Client: My target is a glutaredoxin from Actinomycetes: MNGDDHPHHRAAEPQLVVYGTGWCPDVRRSRALLDEAGIAYTYVDLDADETATELVRQLQRGQRRVPTLLWPDGSFLVEPTDDQLRAHLDPRGRKPADLAG

My starting binder is a nanobody: AVQLQASGGGFVQPGGSLRLSCAASGFSSALLYEGWFRQAPGKEREFVSYISLSGGSTYYADSVKGRFTISRDNSKNTVYLQMNSLRAEDTATYYCAKSPVLLRYADSELLLYWGQGTQVTVSS

Folding the sequences together gives this model.
């Protein structure tokens, strides 16, 4: 059915969601970093999804800044630098931002 | 906007079964998880079950494992909760919800989309 030897592991559903627009350089940069790190994520284009836009505004007190990255545990980053994003991907570096989150 | 409607509640004797339905209108690719919470009188809201939008994963609270089954009909954009071997402690208002995050971590004010609940009463 799938070409993978471990479809159940790959089908595990907890997934990072990346909110963005296709024309934003910061979104492209964060996605490239995730791709290079092998991190699976769902990409949501805010220009095509009004419900997602409203969700992002609720996270940001009315703003819709992108990229916004939302992890399955509810922690999120808004317009992170590459260093901030790398730190959040490293399990050892996830303590205060995840919990404040 | 996504709107949710739970239905299928009712009165049932202990050991009986009910099937709850959650019909959704609207669509968002960001709402990856769908599922059920319940709240009994005088108690905090309790997570019951979720299913991923992709259909690959289900998860159940320990209190309902083996008795409840969540499923999804993608053609109708509808999620079901089959409740078997019902007990008095299952009496509650059941709410369906959607979220971009795992429902057991979702903040009800910030990350949950839900609607009116449906009453389930299990009594002799």
């Amino acid at each position: 059915m799938n070409g993978d030897d471990h479809p159940h592991h790959r089908a595990a559903e907890p997934q990072l969601v990346v909110y963005g627009t296709g024309w934003c350089p910061d979104v492209r940069r964060s996605r490239a970093l995730l791709d290079e790190a092998g991190i699976a994520y769902t990409y949501v284009d805010l220009d095509a999804d009004e419900t997602a836009t409203e969700l992002v505004r609720q996270l940001q007190r009315g703003q819709r800044r992108v990229p916004t990255l939302l992890w399955p545990d509810g922690s999120f980053l808004v317009e992170p630098t590459d260093d901030q994003l790398r730190a959040h991907l490293d399990p050892r570096g996830r303590k205060p931002a995840d919990l404040a989150g | 906007a996504v709107q949710l409607q739970a239905s299928g509640g009712g009165f049932v004797q202990p050991g009986g079964s009910l099937r709850l339905s959650c019909a959704a209108s609207g669509f968002s690719s960001a709402l990856l998880y769908e599922g059920w919470f319940r709240q009994a009188p005088g108690k905090e809201r309790e997570f019951v079950s979720y299913i991923s939008l992709s259909g690959g994963s289900t998860y159940y609270a320990d209190s309902v494992k083996g008795r409840f089954t969540i499923s999804r009909d993608n053609s109708k954009n509808t999620v079901y909760l089959q409740m078997n071997s019902l007990r008095a402690e299952d009496t509650a208002t059941y709410y369906c919800a959607k979220s971009p995050v795992l429902l057991r971590y979702a903040d009800s004010e910030l990350l949950l989309y839900w609607g009116q609940g449906t009453q389930v009463t299990v009594s002799s």

Where do they meet?

Consultant: The binder's CDR1 lies against target V17, Y19, V44 and D49, while CDR2 reaches target E13. CDR3 covers the target helix bearing L55 and L59, plus the stretch from L70 to G74. Numbering runs sequentially along each chain, without an antibody scheme. Every structure and every effect on binding here is a computed prediction, not a measurement.

Client: The first design swaps the binder's G to L at position 56 and Y to F at position 105. G56 in CDR2 has no steady partner, and Y105 in CDR3 rests on target D73. Which way does affinity move?

Consultant: Upward, by prediction, so this becomes the baseline. F105 still rests on target D73, L56 grazes target A12, and binder V2 leaves target T51. The tyrosine hydroxyl seems dispensable, but neither swap can take sole credit.

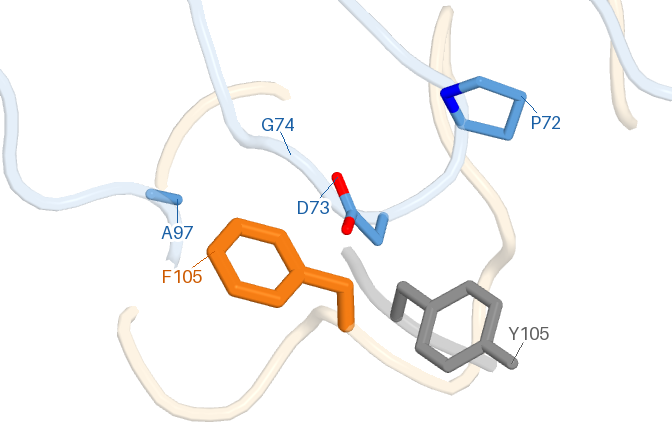
Y to F at position 105 near target P72, D73 and G74, with the old side chain gray, the new one orange and target residues blue. The close-ups each come from a single predicted structure, whose polar contacts are dashed; the discussion ignores those that don't recur across predictions.

Client: Next come Y to R at position 33 and L to Y at position 111. Y33 in CDR1 leans on target P14 and hydrogen-bonds to the Q15 backbone; L111 in CDR3 meets target L59. Is this a gain-of-binding design?

Consultant: No, it is predicted to lose heavily, and no reliable pose emerges. Either the new charge or the bulkier ring could be responsible.

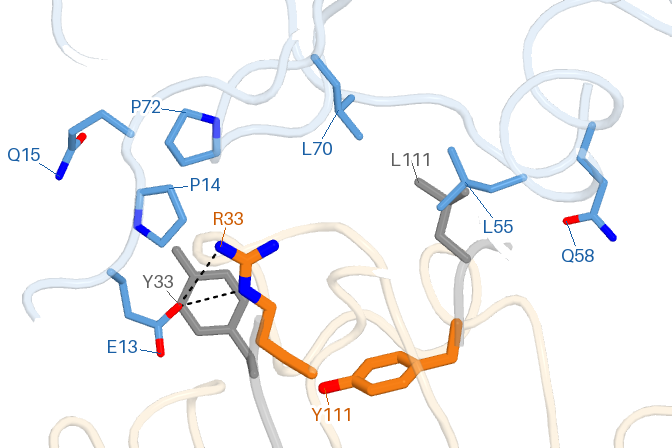
Y to R at position 33 and L to Y at position 111, with target P14, Q15, L55 and Q58.

Client: Take Y to A at position 33 alone, removing the ring beside target P14 and Q15. Is binding increased, decreased or unchanged?

Consultant: Sharply decreased in the prediction, with no dependable placement of the binder. Alanine offers neither a broad packing surface nor a hydroxyl, which probably explains the loss.

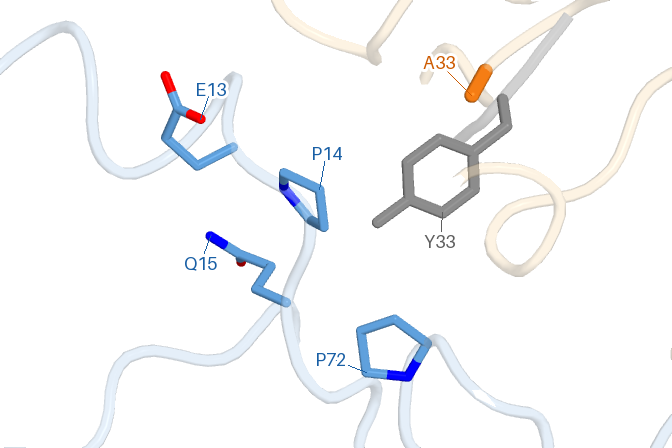
Y to A at position 33, overlaid on the earlier pose beside target P14 and Q15.

Client: In CDR3, P100 sits against target L55 and L70, and Y113 against target T51 and L55. With P to Y at position 100 and Y to W at position 113, would binding remain the same?

Consultant: No, it is expected to fall steeply. The pose is uncertain. Both swaps add bulk near the target helix and one removes proline's backbone constraint, so crowding or a reshaped loop is plausible.

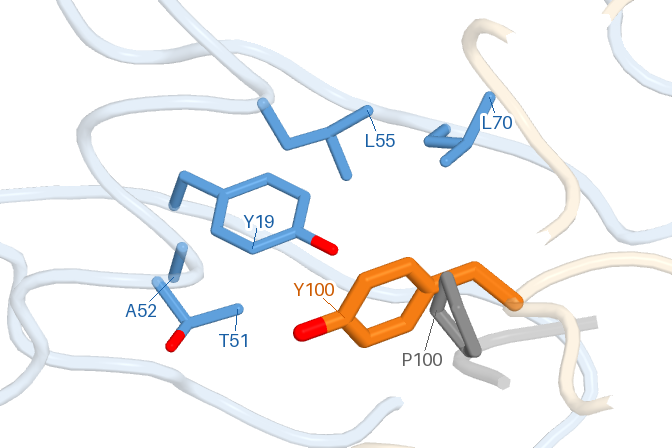
P to Y at position 100, with target Y19, L55 and L70.

Client: Consider L to G at position 56 and L to N at position 102. L56 brushes target A12; L102 in CDR3 contacts target P14 and P72, with a backbone hydrogen bond to the latter. Does this raise, lower or preserve binding?

Consultant: It roughly preserves predicted binding, and the baseline stands. G56 has no steady partner, and N102 retains only the backbone bond, which needs no particular side chain. The pose shifts: binder Y33 loses its bond to target Q15, while binder L32 and S52 settle on target P14, perhaps compensating.

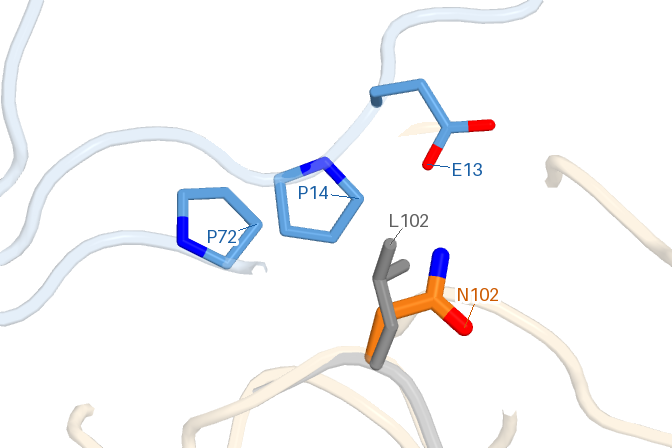
L to N at position 102, with target E13, P14 and P72.

Client: What happens with L to P at position 102 and F to V at position 105? The leucine has those contacts with target P14 and P72, and the phenylalanine lies on target D73.

Consultant: Modelled binding probably stays level, so neither swap is kept. P102 touches target P72 without the backbone bond, and V105 still meets target D73. Binder Y33 loses target P14 and Q15, and binder V101 loses target G74. The contacts don't explain why this costs so little.

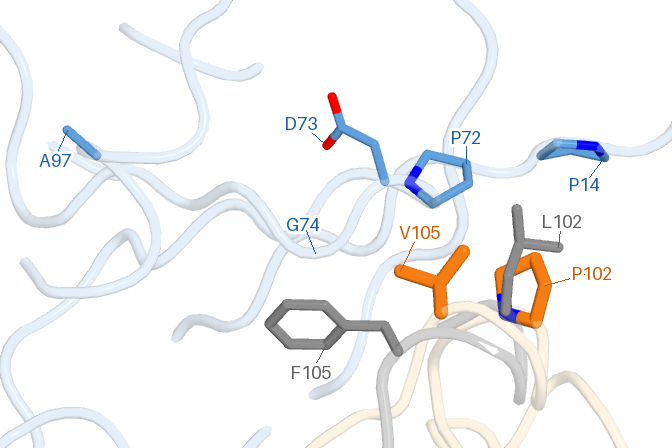
L to P at position 102 and F to V at position 105, with target P14, P72 and D73.

Client: Which way does affinity move with Y to S at position 33, replacing the tyrosine that engages target P14 and Q15?

Consultant: Far downward, as computed, and without a trustworthy pose. Serine keeps a hydroxyl, so the ring's reach and surface probably matter.

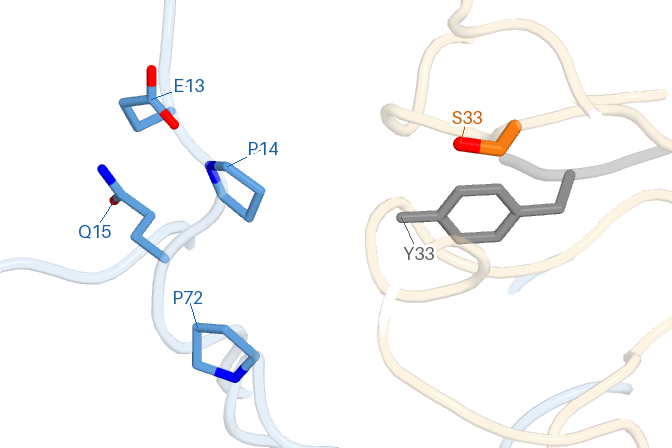
Y to S at position 33, with target P14, Q15 and P72.

Client: A30 in CDR1 nestles against target Y19 and V44. Does A to E at position 30 count as a gain?

Consultant: No, the predicted loss is large, and the binder finds no convincing position. A long, charged side chain probably fits poorly against this largely nonpolar patch.

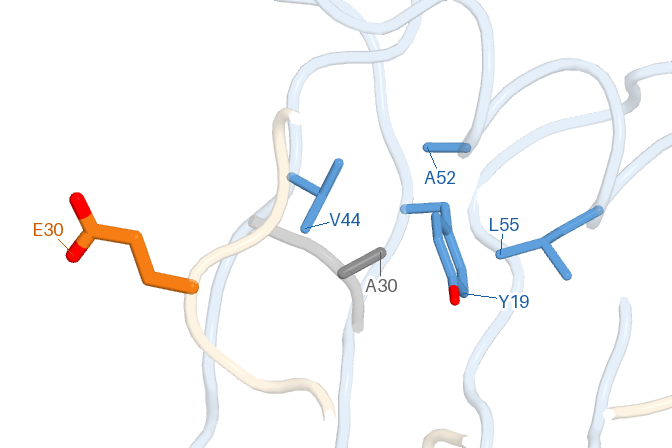
A to E at position 30, overlaid on the earlier pose beside target Y19, V44 and A52.

Client: How would you classify A to G at position 30, which removes the methyl group facing target Y19 and V44?

Consultant: Predicted binding is greatly increased, and this becomes the baseline. The pose shifts, with G30 only skimming target V17 and V44. Its own contacts don't explain the gain; glycine may allow a backbone shape or closer seating that helps the surrounding interface.

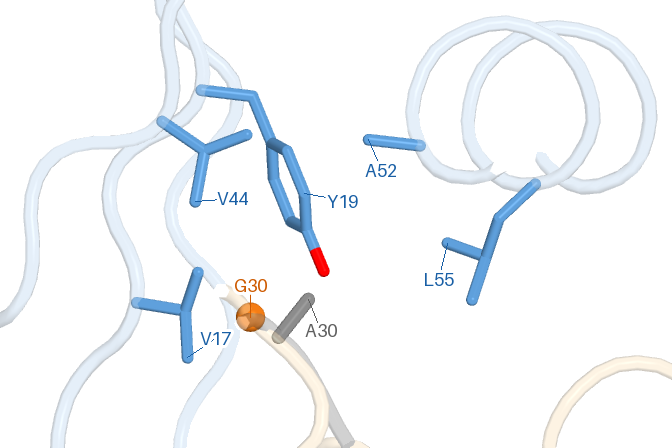
A to G at position 30, with target V17, Y19 and V44.

Client: Now binder Y33 lightly touches target P14, Q15 and P72, and binder L56 grazes target H6 and E13. Would binding hold with Y to L at position 33 and L to S at position 56?

Consultant: No, it is predicted to drop severely, leaving the pose unresolved. The earlier losses make position 33 the likelier cause, though this pair doesn't isolate it.

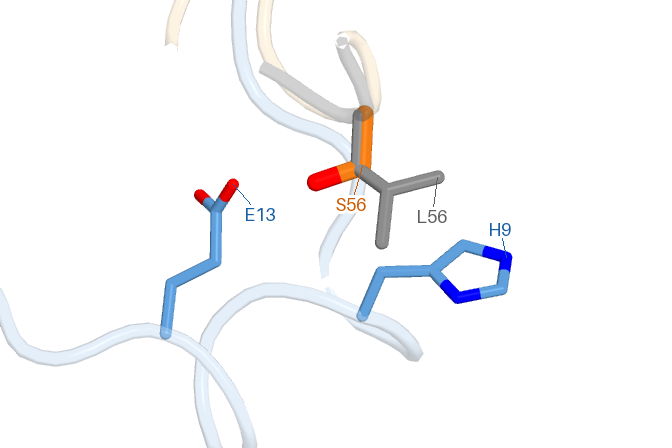
L to S at position 56, overlaid on the earlier pose near target H9 and E13.

Client: Do G to Y at position 30 and L to I at position 102 raise, lower or preserve binding? G30 skims target V17 and V44, while L102 rests on target P72 and bonds to its backbone.

Consultant: They lower predicted binding greatly. I102 keeps those contacts, and Y30 meets target Y19, V44, T51 and A52, hydrogen-bonding to the A52 backbone. But the pose shifts: binder S28 and S29 lose their bonds to target D49, and S28 leaves target T51. The ring probably displaces CDR1, costing more than its new contacts return.

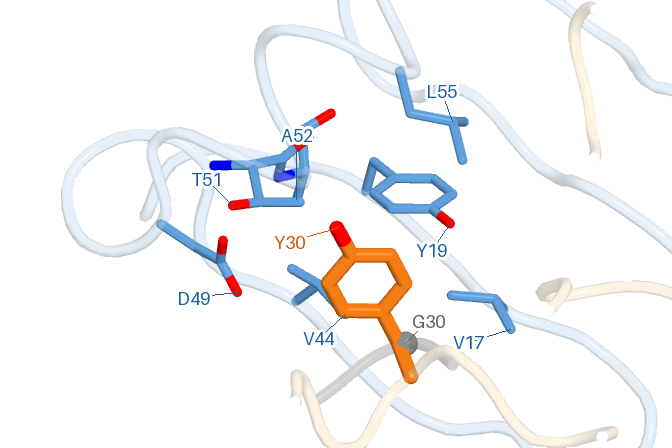
G to Y at position 30, with target Y19, V44, D49 and A52.

Client: What happens with S to R at position 29 and Y to L at position 113? The S29 backbone bonds to target D49, and Y113 lies against target T51 and L55.

Consultant: Computed binding probably improves, and both swaps join the baseline. R29 keeps the backbone bond, lies along target T42 and V44, and hydrogen-bonds to the target's Y43 backbone. L113 just brushes target T51. In the shifted pose, the backbone of binder V2 bonds to target T51, and binder L111 reaches target L70. Arginine's long stem and polar tip seem suited to that strand, though either swap may contribute.

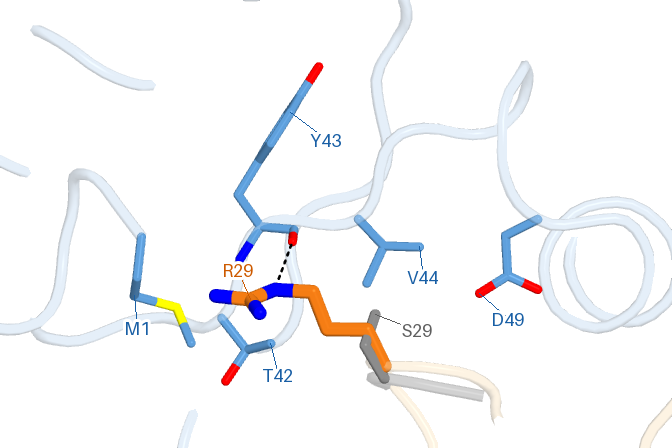
S to R at position 29, with target T42, Y43, V44 and D49.

Client: Where does affinity go with R to S at position 29 and G to D at position 55? R29 holds that strand and target D49; G55 in CDR2 has no regular partner.

Consultant: Downward, in the prediction. S29 retains only the bond to target D49, D55 touches target A11, and binder S52 and S54 lose their hydrogen bonds to target E13. Lost strand contacts could be responsible, as could a negative charge near that glutamate.

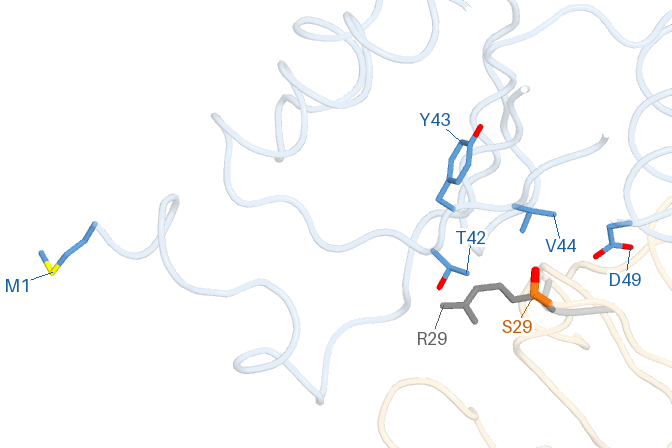
R to S at position 29, with target T42, Y43, V44 and D49.

Client: Binder S28 hydrogen-bonds to target D49 and touches T51; binder S52 bonds to target E13. Is S to R at position 28 with S to G at position 52 a gain?

Consultant: No, it loses predicted binding. Both new residues merely graze the old partners. Binder V2 and R29 lose their backbone bonds to target T51 and D49, and binder L111 leaves target L70, suggesting a disturbance that spreads beyond the swaps.

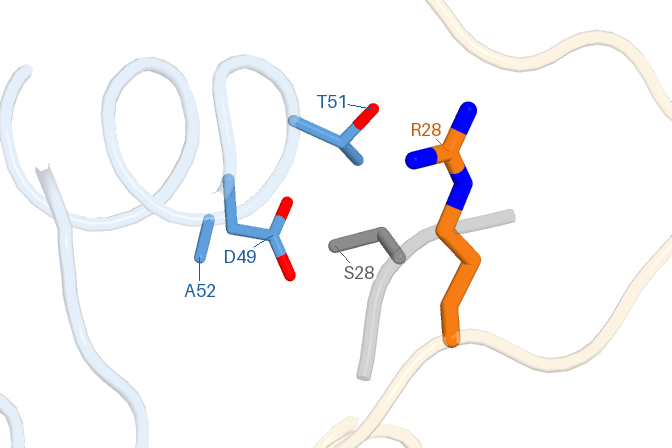
S to R at position 28, with target D49, T51 and A52.

Client: And S to R at position 28 alone, replacing the serine against target D49 and T51: increased, decreased or unchanged?

Consultant: Decreased, as modelled, even though R28 forms a salt bridge with target D49. The pose shifts, binder V2 loses target T51, and binder R29 loses its backbone bond to target D49. Serine's compactness probably permits a close fit worth more than the charge pair.

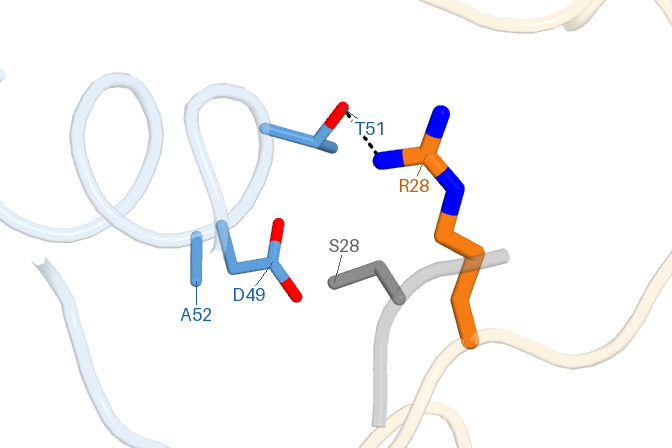
S to R at position 28, beside target D49, T51 and A52.

Client: Would binding stay the same with S to N at position 52 and L to I at position 102? S52 bonds to target E13, and L102 engages target P14 and P72.

Consultant: Yes, it is expected to stay about the same, so the baseline remains. I102 keeps the packing and backbone bond at target P72. N52 has no steady partner, and binder S54 also lets go of target E13, so those hydrogen bonds appear dispensable here.

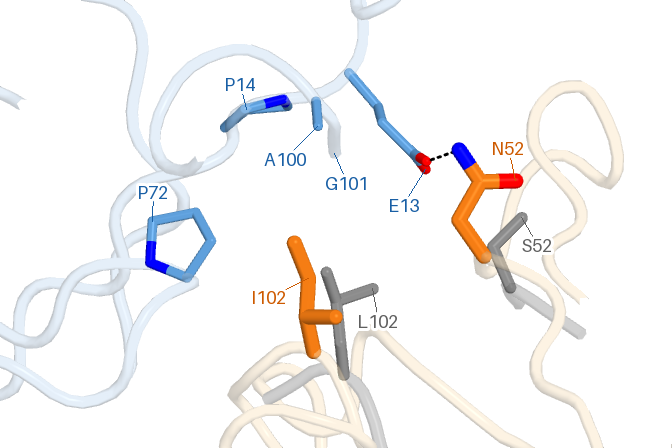
S to N at position 52 and L to I at position 102, with target E13, P14 and P72.

Client: Do S to A at position 28 and S to Y at position 52 raise, lower or preserve binding? These serines bond to target D49 and E13, respectively.

Consultant: They lower it substantially, by prediction. A28 still touches target T51 and Y52 rests on target E13, but the serines' hydrogen bonds are gone. The missing bond to target D49 may matter, as may tyrosine's bulk.

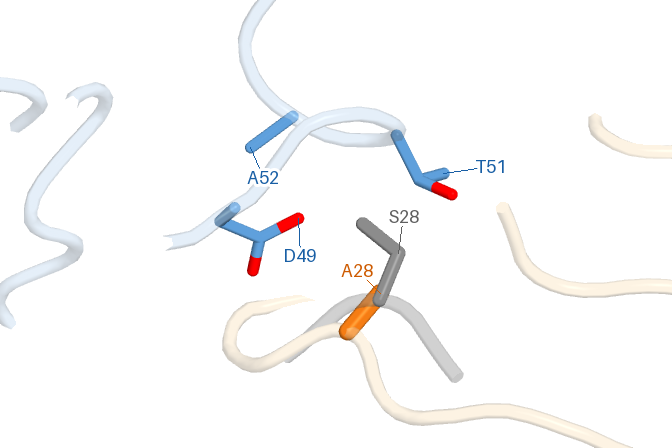
S to A at position 28, with target D49, T51 and A52.

Client: What happens with G to P at position 30, where glycine lightly contacts target V17 and V44?

Consultant: Predicted binding deteriorates badly, with no credible pose. Proline adds bulk and restricts the backbone, probably where the loop needs room or freedom.

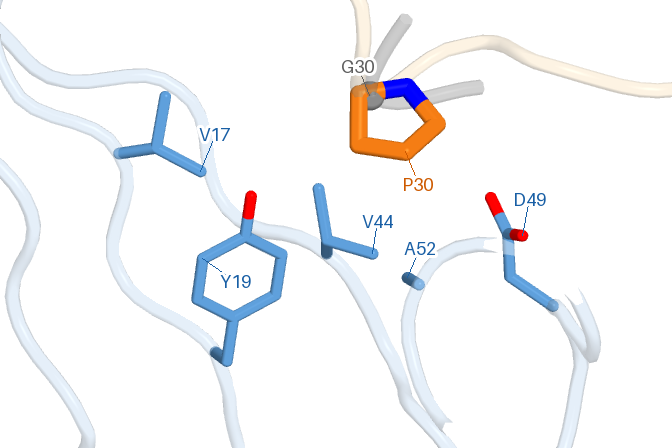
G to P at position 30, with target V17, Y19 and V44.

Client: Which design comes out best overall?

Consultant: The current baseline, predicted to bind far better than the start: AVQLQASGGGFVQPGGSLRLSCAASGFSRGLLYEGWFRQAPGKEREFVSYISLSGLSTYYADSVKGRFTISRDNSKNTVYLQMNSLRAEDTATYYCAKSPVLLRFADSELLLLWGQGTQVTVSS

It carries S to R at position 29, A to G at position 30, G to L at position 56, Y to F at position 105 and Y to L at position 113. Its interface is modelled with confidence.

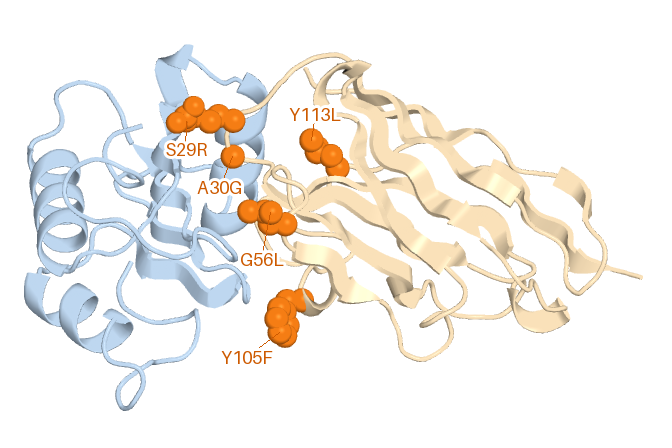
The final complex, with the target pale blue, the binder pale orange and side chains differing from the start as orange spheres.

Client: So what does this target want from a binder?

Consultant: The predictions favor a closely fitted CDR1: a small hydrogen-bonding serine at 28 for target D49, glycine at 30, and tyrosine at 33 against target P14 and Q15. They also favor arginine at 29 along target T42 to V44, though that evidence comes from paired swaps.

In CDR3, the favored design sets nonpolar P100, V101 and L111 against the patch formed by target L55, L59, L70 and P72, although no single swap establishes their separate contributions. Binder positions 56, 102 and 105 look more tolerant, and position 52 can take asparagine.

The predictions argue against bulk, charge or proline at 30, replacing the tyrosine at 33, arginine at 28, and enlarging 100 and 113 together. An attractive new contact seems a poor trade when it pulls CDR1 away from target D49.